The binder covers a patch made mostly of loop, bordered by a short stretch of strand and part of a helix, where exposed valine and leucine side chains lie among charged residues of both signs. The patch belongs to an L,D-TPase catalytic domain-containing protein from Rhodospirillales, and the binder is a 121-residue nanobody.

Target sequence, possibly one domain of the protein: MATIKVIAPDKLIYKNQTYKCSIGLSGVSDSKKENDGTTPAGKYKIRSVLYRADKVTRPVTLLDADPIETNDVWCDNPQKKEYNRKVKYSNDFTTEKLWREDNLYDLIVVIGYNDDPVIAGKGSAIFMHVAKPDYETTRGCIALKLADLYQILKTLKPLDTIFILNS

Starting nanobody: QVQLVESGGGLVQAGGSLRLSCAASGFTGEVWRMEWYRQAPGKEREGVARISTRGHGTRYADSVKGRFTISRDNAKNTVYLQMNSLKPEDTAVYYCNVVIANEDGVADQYWGQGTQVTVSA

Here is the predicted structure of the unmutated complex.
């Protein structure tokens, strides 16, 4: 019962609409590991939304949507208990900062990849986020135009799913 | 047509209490989320408290935790904000925000007109 389908290399289907997207530079994998450049094949729950409230309007959505804070970090160190969790910047948590200088994390939809339970080294920080203007490939996330993310968010619900098809 | 009616604002001395209410009417569909925001002069509107229909989740801004309590009456589609131990820094226009899932499953958002809260030293 997947709500969203992602078809490599550049298609996302939702409610009978096809949206352009970009995915990880290494394509889709069913055996993803940390920092391998792949988008993970499989079916995942949609968790929540994060956004730069200083740069973009809060999305109108049924999902929980919370502002990104300047000290928010997404832990990508497989050796930490907090691996693949949002944490606060400290000496222990310096990467991956969510407060970016570019526009990529102006709007994030958090996907439930490797988060229940978290398995060390299987990959972290897989989001839907804002695409670069020419839809350059990502490091594993699924990137869409900001306007398309807003439109999709109007009807997404808690526990809706995304299916990333294995190519 | 959807209407949000806020009430309960006013002038109060520091340390005092107020209870805000916001009643939503004129819609079809499900009230999904109800929130309070506030805006002080010259500042951006900020979230104060949130209550969701599902899962009984509440969230509070750090500046109001322990002093403010959000609650709702689903039968009346009304959200309340109990504000205790008020400080001059709480002075703002308080806005009700409601997210409704309409009959087609589309999220719609509505804002109230605002109610003034003034806390004197």
């Amino acid at each position: 019962m997947a709500t969203i389908k992602v078809i490599a290399p550049d298609k996302l289907i939702y409610k009978n609409q096809t949206y352009k997207c970009s995915i990880g530079l290494s394509g889709v994998s069913d055996s993803k590991k940390e920092n391998d450049g792949t988008t993970p094949a499989g079916k995942y729950k949609i968790r929540s939304v994060l956004y730069r409230a200083d740069k973009v309007t809060r999305p109108v959505t049924l999902l929980d949507a919370d502002p990104i804070e300047t000290n928010d970090v997404w832990c990508d160190n497989p050796q930490k208990k907090e691996y693949n969790r949002k944490v606060k910047y400290s000496n222990d948590f310096t990467t991956e900062k969510l407060w970016r200088e570019d526009n990529l994390y102006d709007l994030i939809v958090v996907i439930g990849y490797n988060d229940d339970p978290v398995i060390a080294g299987k990959g972290s920080a897989i989001f839907m986020h804002v695409a670069k203007p020419d839809y350059e490939t990502t490091r594993g996330c699924i990137a869409l135009k900001l306007a398309d993310l807003y439109q999709i968010l109007k009807t997404l619900k808690p526990l809706d799913t995304i299916f990333i098809l294995n190519s | 047509q959807v209407q949000l009616v806020e009430s309960g604002g006013g002038l109060v001395q520091a340390g005092g209490s107020l209870r805000l209410s916001c009643a939503a009417s004129g819609f079809t569909g499900e009230v999904w989320r109800m929130e309070w925001y506030r805006q002080a002069p010259g500042k951006e509107r900020e979230g104060v408290a949130r209550i969701s229909t599902r899962g009984h989740g509440t969230r509070y801004a750090d500046s109001v935790k322990g002093r403010f309590t959000i609650s709702r009456d689903n039968a009346k589609n009304t959200v309340y904000l109990q504000m205790n131990s008020l400080k001059p820094e709480d002075t703002a226009v308080y806005y009700c925000n409601v997210v409704i899932a309409n009959e087609d499953g589309v999220a719609d958002q509505y804002w109230g007109q605002g109610t003034q809260v003034t806390v004197s030293a």

All structures and outcomes here come from computation, and none has been measured in the laboratory. Numbering runs sequentially along each chain, not by an antibody scheme, and residues belong to the binder unless identified as the target's. Each candidate is made from the parent sequence, meaning the best design so far, and compared with it.

Could you tell me whether the candidate with A107→Y and D108→L loses or gains affinity?

Result: It is predicted to lose a great deal. In the parent sequence, A107 of CDR3 rests against target V60, T61 and L62 and shares a backbone hydrogen bond with target K154, while D108 forms a salt bridge with that lysine. The candidate cannot be placed reliably on the target. Tyrosine may be too bulky, and leucine cannot form the salt bridge, but their effects are not separated.

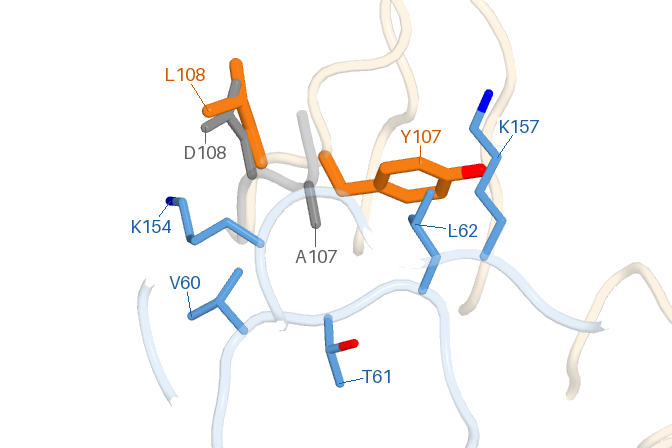
A107→Y and D108→L laid onto the parent's pose near target V60, T61, L62, K154 and K157, with old side chains gray, new ones orange and target residues blue. Only one of the repeated predictions is pictured each time, with dashes for its possible hydrogen bonds; the discussion ignores those that don't recur across predictions.

Suppose Q109→E were present. Would the nanobody become a poorer binder?

Result: No, it is predicted to be a better one. Q109 in CDR3 hydrogen-bonds to target R58 and lies against target V60. Glutamate, nearly the same shape, keeps the packing and makes a salt bridge with the arginine, which probably explains the gain. Elsewhere, R50 and S52 pick up contacts with target D64, and D108 loses its bridge to target K154. This candidate becomes the parent sequence.

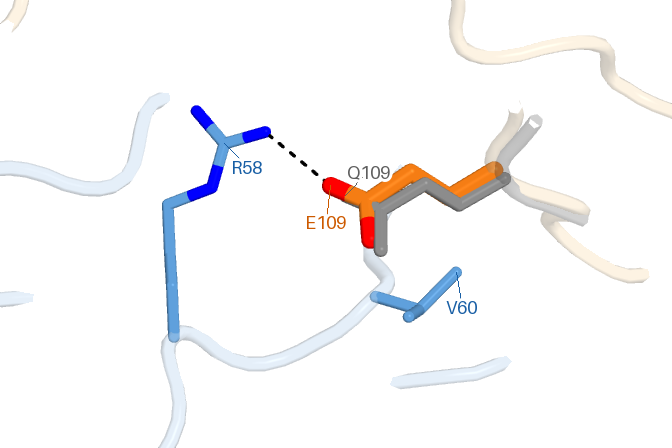
Q109→E beside target R58 and V60.

What is the net effect on binding of R50→E with V99→T?

Result: Essentially none is predicted. R50 in CDR2 forms salt bridges with target D64 and D66. Glutamate instead brings a negative charge near target D64, which also loses its hydrogen bond from S52. Position 99 in CDR3 only grazes target T61 and L62, before and after. The contacts do not explain why this charge reversal is tolerated.

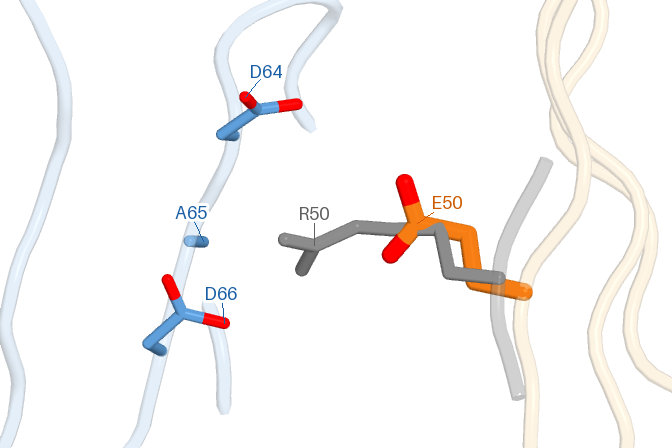
R50→E beside target D64, A65 and D66.

Is D108→E an upgrade?

Result: No, it is a predicted downgrade. Both acids make only marginal contact with target V60. W32 in CDR1 loses its hydrogen bond to the backbone of target L62, so the longer side chain may act indirectly, though that lost bond is not established as the cause.

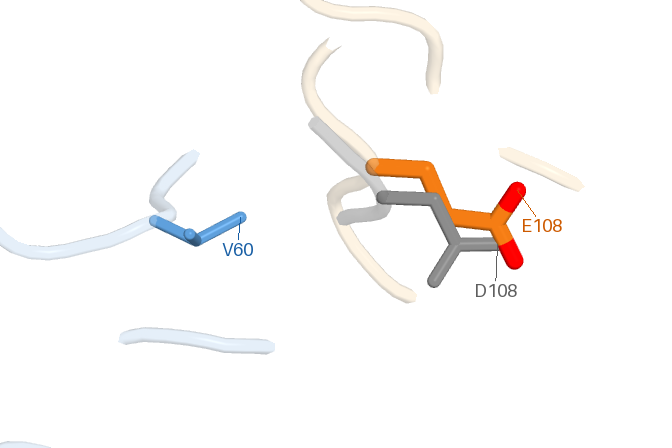
D108→E beside target V60.

Is N97→Y a gain-of-affinity change?

Result: No, it sharply reduces predicted affinity. N97 in CDR3 hydrogen-bonds to target R58, and with tyrosine there, no dependable model of the complex emerges. The large ring may not fit where the small amide meets the arginine.

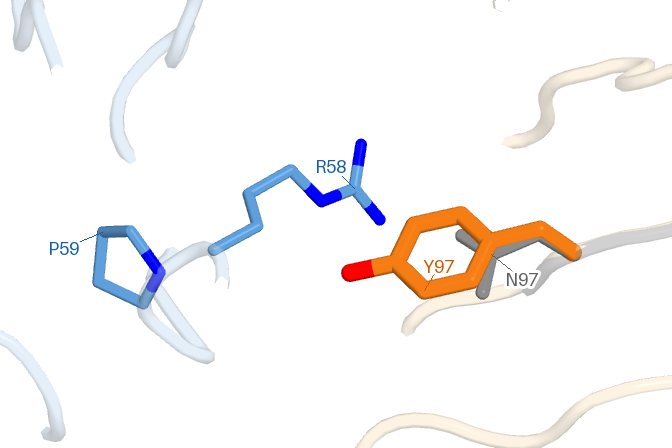
N97→Y laid onto the parent's pose near target R58 and P59.

Would V99→I with A101→S be expected to raise or lower binding?

Result: Neither; binding would likely stay about the same. Isoleucine at 99 remains on the fringe, brushing target V60 as well as T61 and L62. Serine at 101, also in CDR3, leans on target L62 as alanine does. Such similar contacts fit the similar outcome.

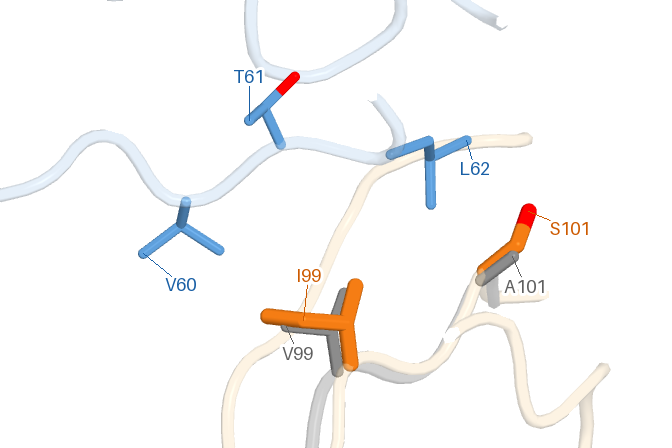
V99→I and A101→S beside target V60, T61 and L62.

Does the candidate with G105→A and E109→L lose or gain affinity relative to the parent sequence?

Result: It loses heavily in predicted affinity, and its position on the target is uncertain. In the parent sequence, G105 of CDR3 skims target L62, K154 and T155, while E109 pairs with target R58. Leucine cannot make that salt bridge, and alanine may restrict the loop. Either or both could be responsible.

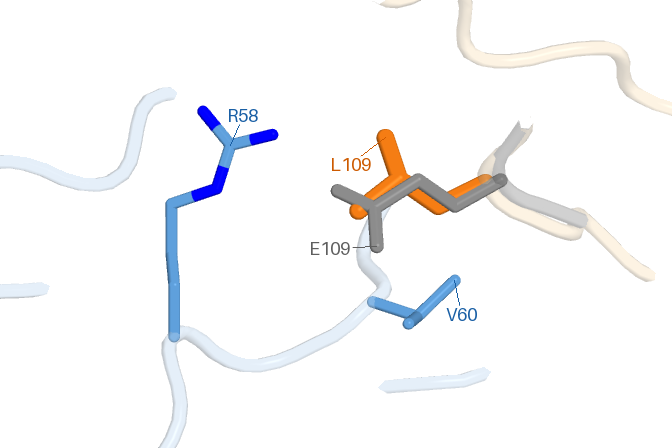
E109→L laid onto the parent's pose near target R58 and V60.

Suppose the nanobody carried D108→F. Would it become a poorer binder?

Result: Yes, a much poorer one by prediction. D108 hardly reaches target V60, yet the phenylalanine candidate has no trustworthy bound arrangement. Direct contacts do not account for this; perhaps a large hydrophobic group here alters how CDR3 folds.

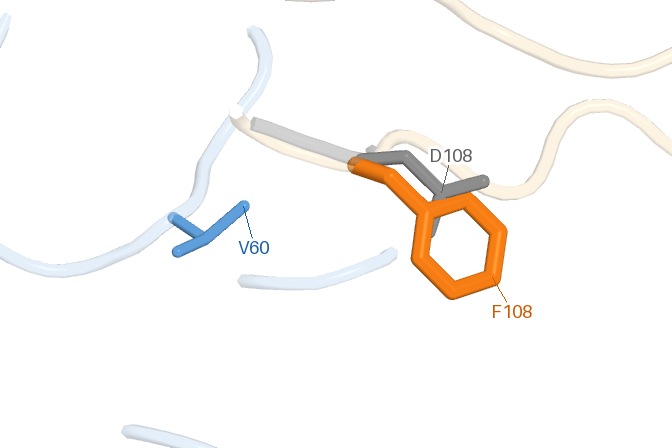
D108→F laid onto the parent's pose near target V60.

What is the net effect when the parent sequence takes on S52→R and D108→N?

Result: Computed binding is about the same. In CDR2, the hydrogen bond from S52 to target D64 gives way to a salt bridge from arginine. N108 sits at the edge of target V60, as aspartate does, and W32 loses its hydrogen bond to target L62. The changes may offset each other, or both may matter little.

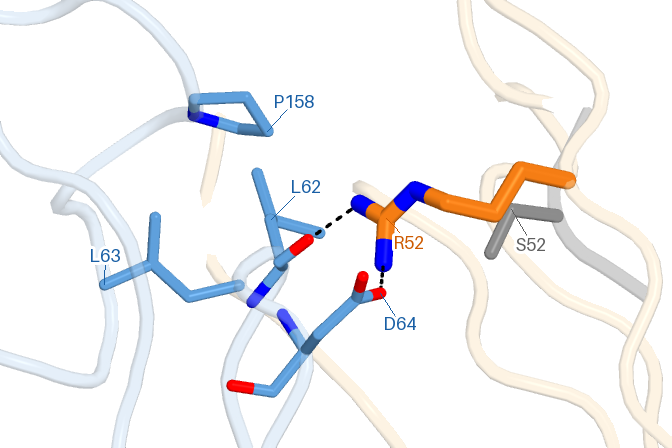
S52→R beside target L62, L63, D64 and P158.

Does G105→N count as an upgrade?

Result: No, it is a large predicted downgrade. The glycine has only glancing contact with the target, but with asparagine the complex can no longer be modelled with confidence. Glycine permits unusually tight backbone turns, and CDR3 may depend on one here.

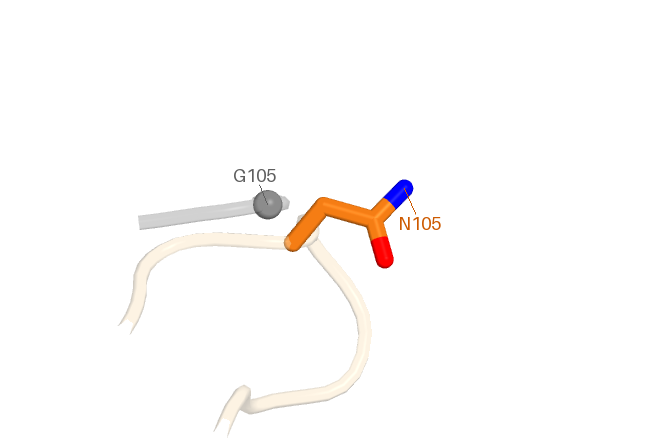
G105→N laid onto the parent's pose, with no target residue close enough to draw.

Is R50→N with A107→Y a gain-of-affinity pair?

Result: No, predicted affinity falls steeply, and no reliable placement is found. Asparagine cannot keep the salt bridges from R50 to target D64 and D66, and tyrosine may crowd target V60, T61 and L62. Suspicion falls more on tyrosine, since both candidates containing it fare badly and an earlier one tolerates losing R50, but it is not tested alone.

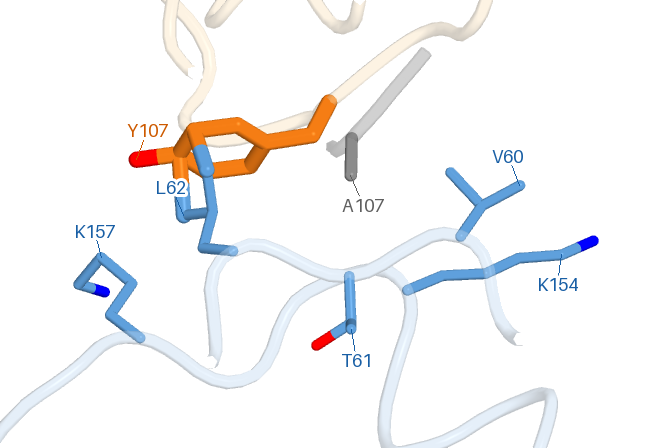
A107→Y beside target V60, T61, L62, K154 and K157.

Relative to the parent sequence, would R50→H with D108→L be expected to raise or lower binding?

Result: Lower it, most likely, and by a lot. Histidine, shorter and mostly uncharged, scarcely reaches target D64 and makes neither of arginine's salt bridges. L108 just brushes target V60, and W32 loses its hydrogen bond to target L62. Given the phenylalanine result, a hydrophobic residue at 108 is a plausible cause, although histidine may contribute.

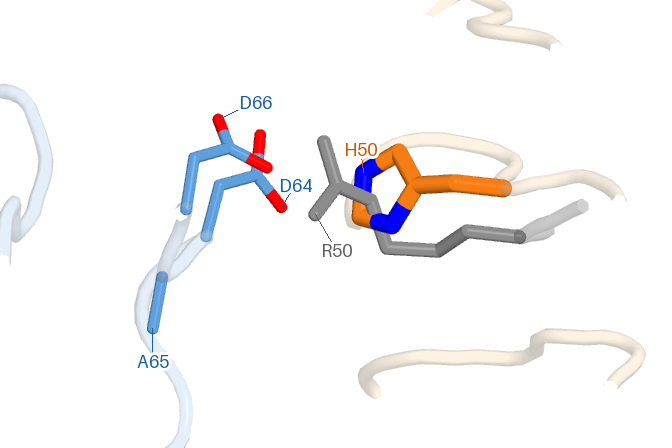
R50→H beside target D64, A65 and D66.

Could you say whether G105→A alone loses or gains affinity?

Result: It loses predicted affinity. Alanine skims target L62, K154 and T155 just as glycine does, and R50 even gains a hydrogen bond to the backbone of target A65, so the contacts do not explain the loss. Together with the larger loss for asparagine, it suggests that the loop needs glycine's flexibility or small size.

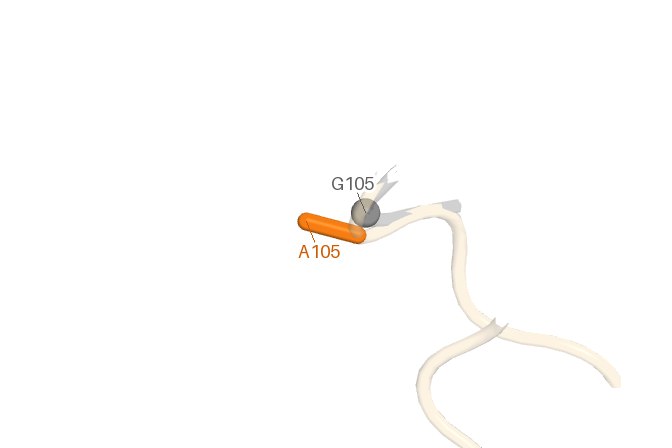
G105→A, with no target residue close enough to draw.

Suppose A101→E and D108→E were both present. Would this be a poorer binder?

Result: No, it is modelled as a better one. E101 still lies against target L62 and now reaches target K157 to form a salt bridge. E108 remains marginal to target V60, V99 settles against target L62, and W32 loses its hydrogen bond to that leucine. Because D108→E alone worsens the same parent sequence, the gain points to A101→E, probably through the new charge pair. Both changes are carried forward.

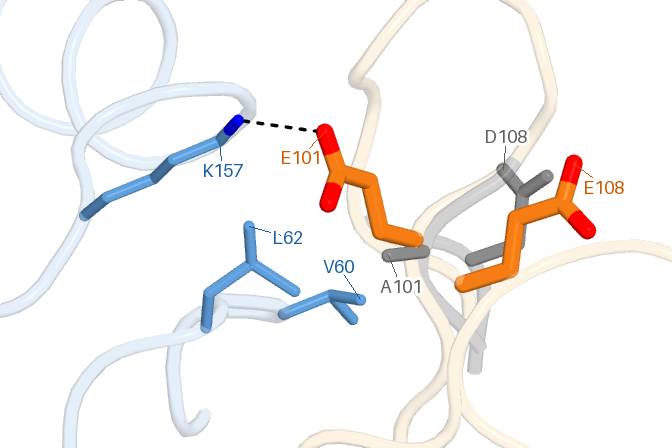
A101→E and D108→E beside target V60, L62 and K157.

What is the net effect on binding of adding I100→T and V106→E?

Result: A net gain is predicted. Within CDR3, position 100 only grazes target L62 with either side chain. V106, by now in slight contact with target K154 and T155, becomes a glutamate that presses against the threonine, with no salt bridge to the lysine. R50 gains a hydrogen bond to the backbone of target A65, while V99 eases off target L62. The closer fit at 106 may help, but neither change is isolated. Both are kept.

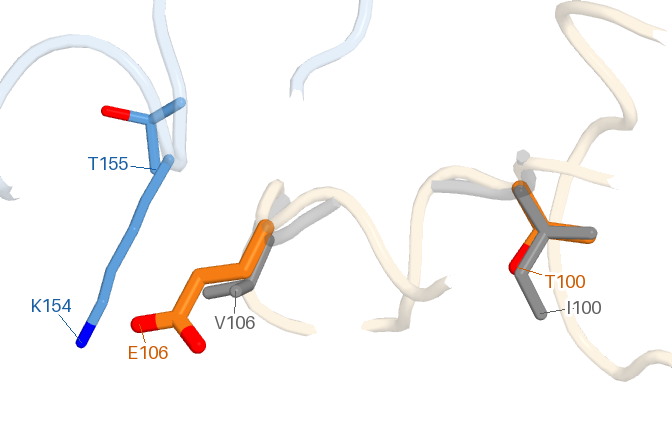
V106→E and I100→T, with target K154 and T155.

The best design overall carries I100→T, A101→E, V106→E, D108→E and Q109→E. It is predicted to bind far better than the starting nanobody, and its interface is modelled with confidence.

Final sequence: QVQLVESGGGLVQAGGSLRLSCAASGFTGEVWRMEWYRQAPGKEREGVARISTRGHGTRYADSVKGRFTISRDNAKNTVYLQMNSLKPEDTAVYYCNVVTENEDGEAEEYWGQGTQVTVSA

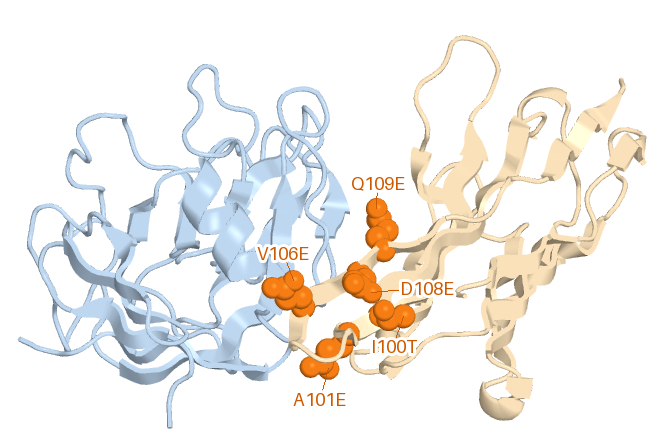
The whole final complex, with the target pale blue, the binder pale orange and side chains that differ from the start as orange spheres.

For this target, the predictions favor a binder that covers target V60, T61 and L62 closely and offers acids to the basic residues on either side. Glutamate at 109 pairs with target R58, and glutamate at 101 pairs with target K157. A small A107 fits against the central stretch while its backbone bonds to target K154. W32 packs against target L62, K157 and P158, and R33 hydrogen-bonds to the target backbone, though neither is varied. T100 and E106 are favored as a pair, whereas E108 shows no benefit of its own.

At target D64 and D66, the best design presents R50, S52 and R59. Basic and hydrogen-bonding side chains suit that acidic edge, but the tolerated charge reversal at 50 makes the preference uncertain. The predictions argue more firmly for keeping glycine at 105 and for avoiding tyrosine at 97, large hydrophobic side chains at 108 and, probably, bulk at 107.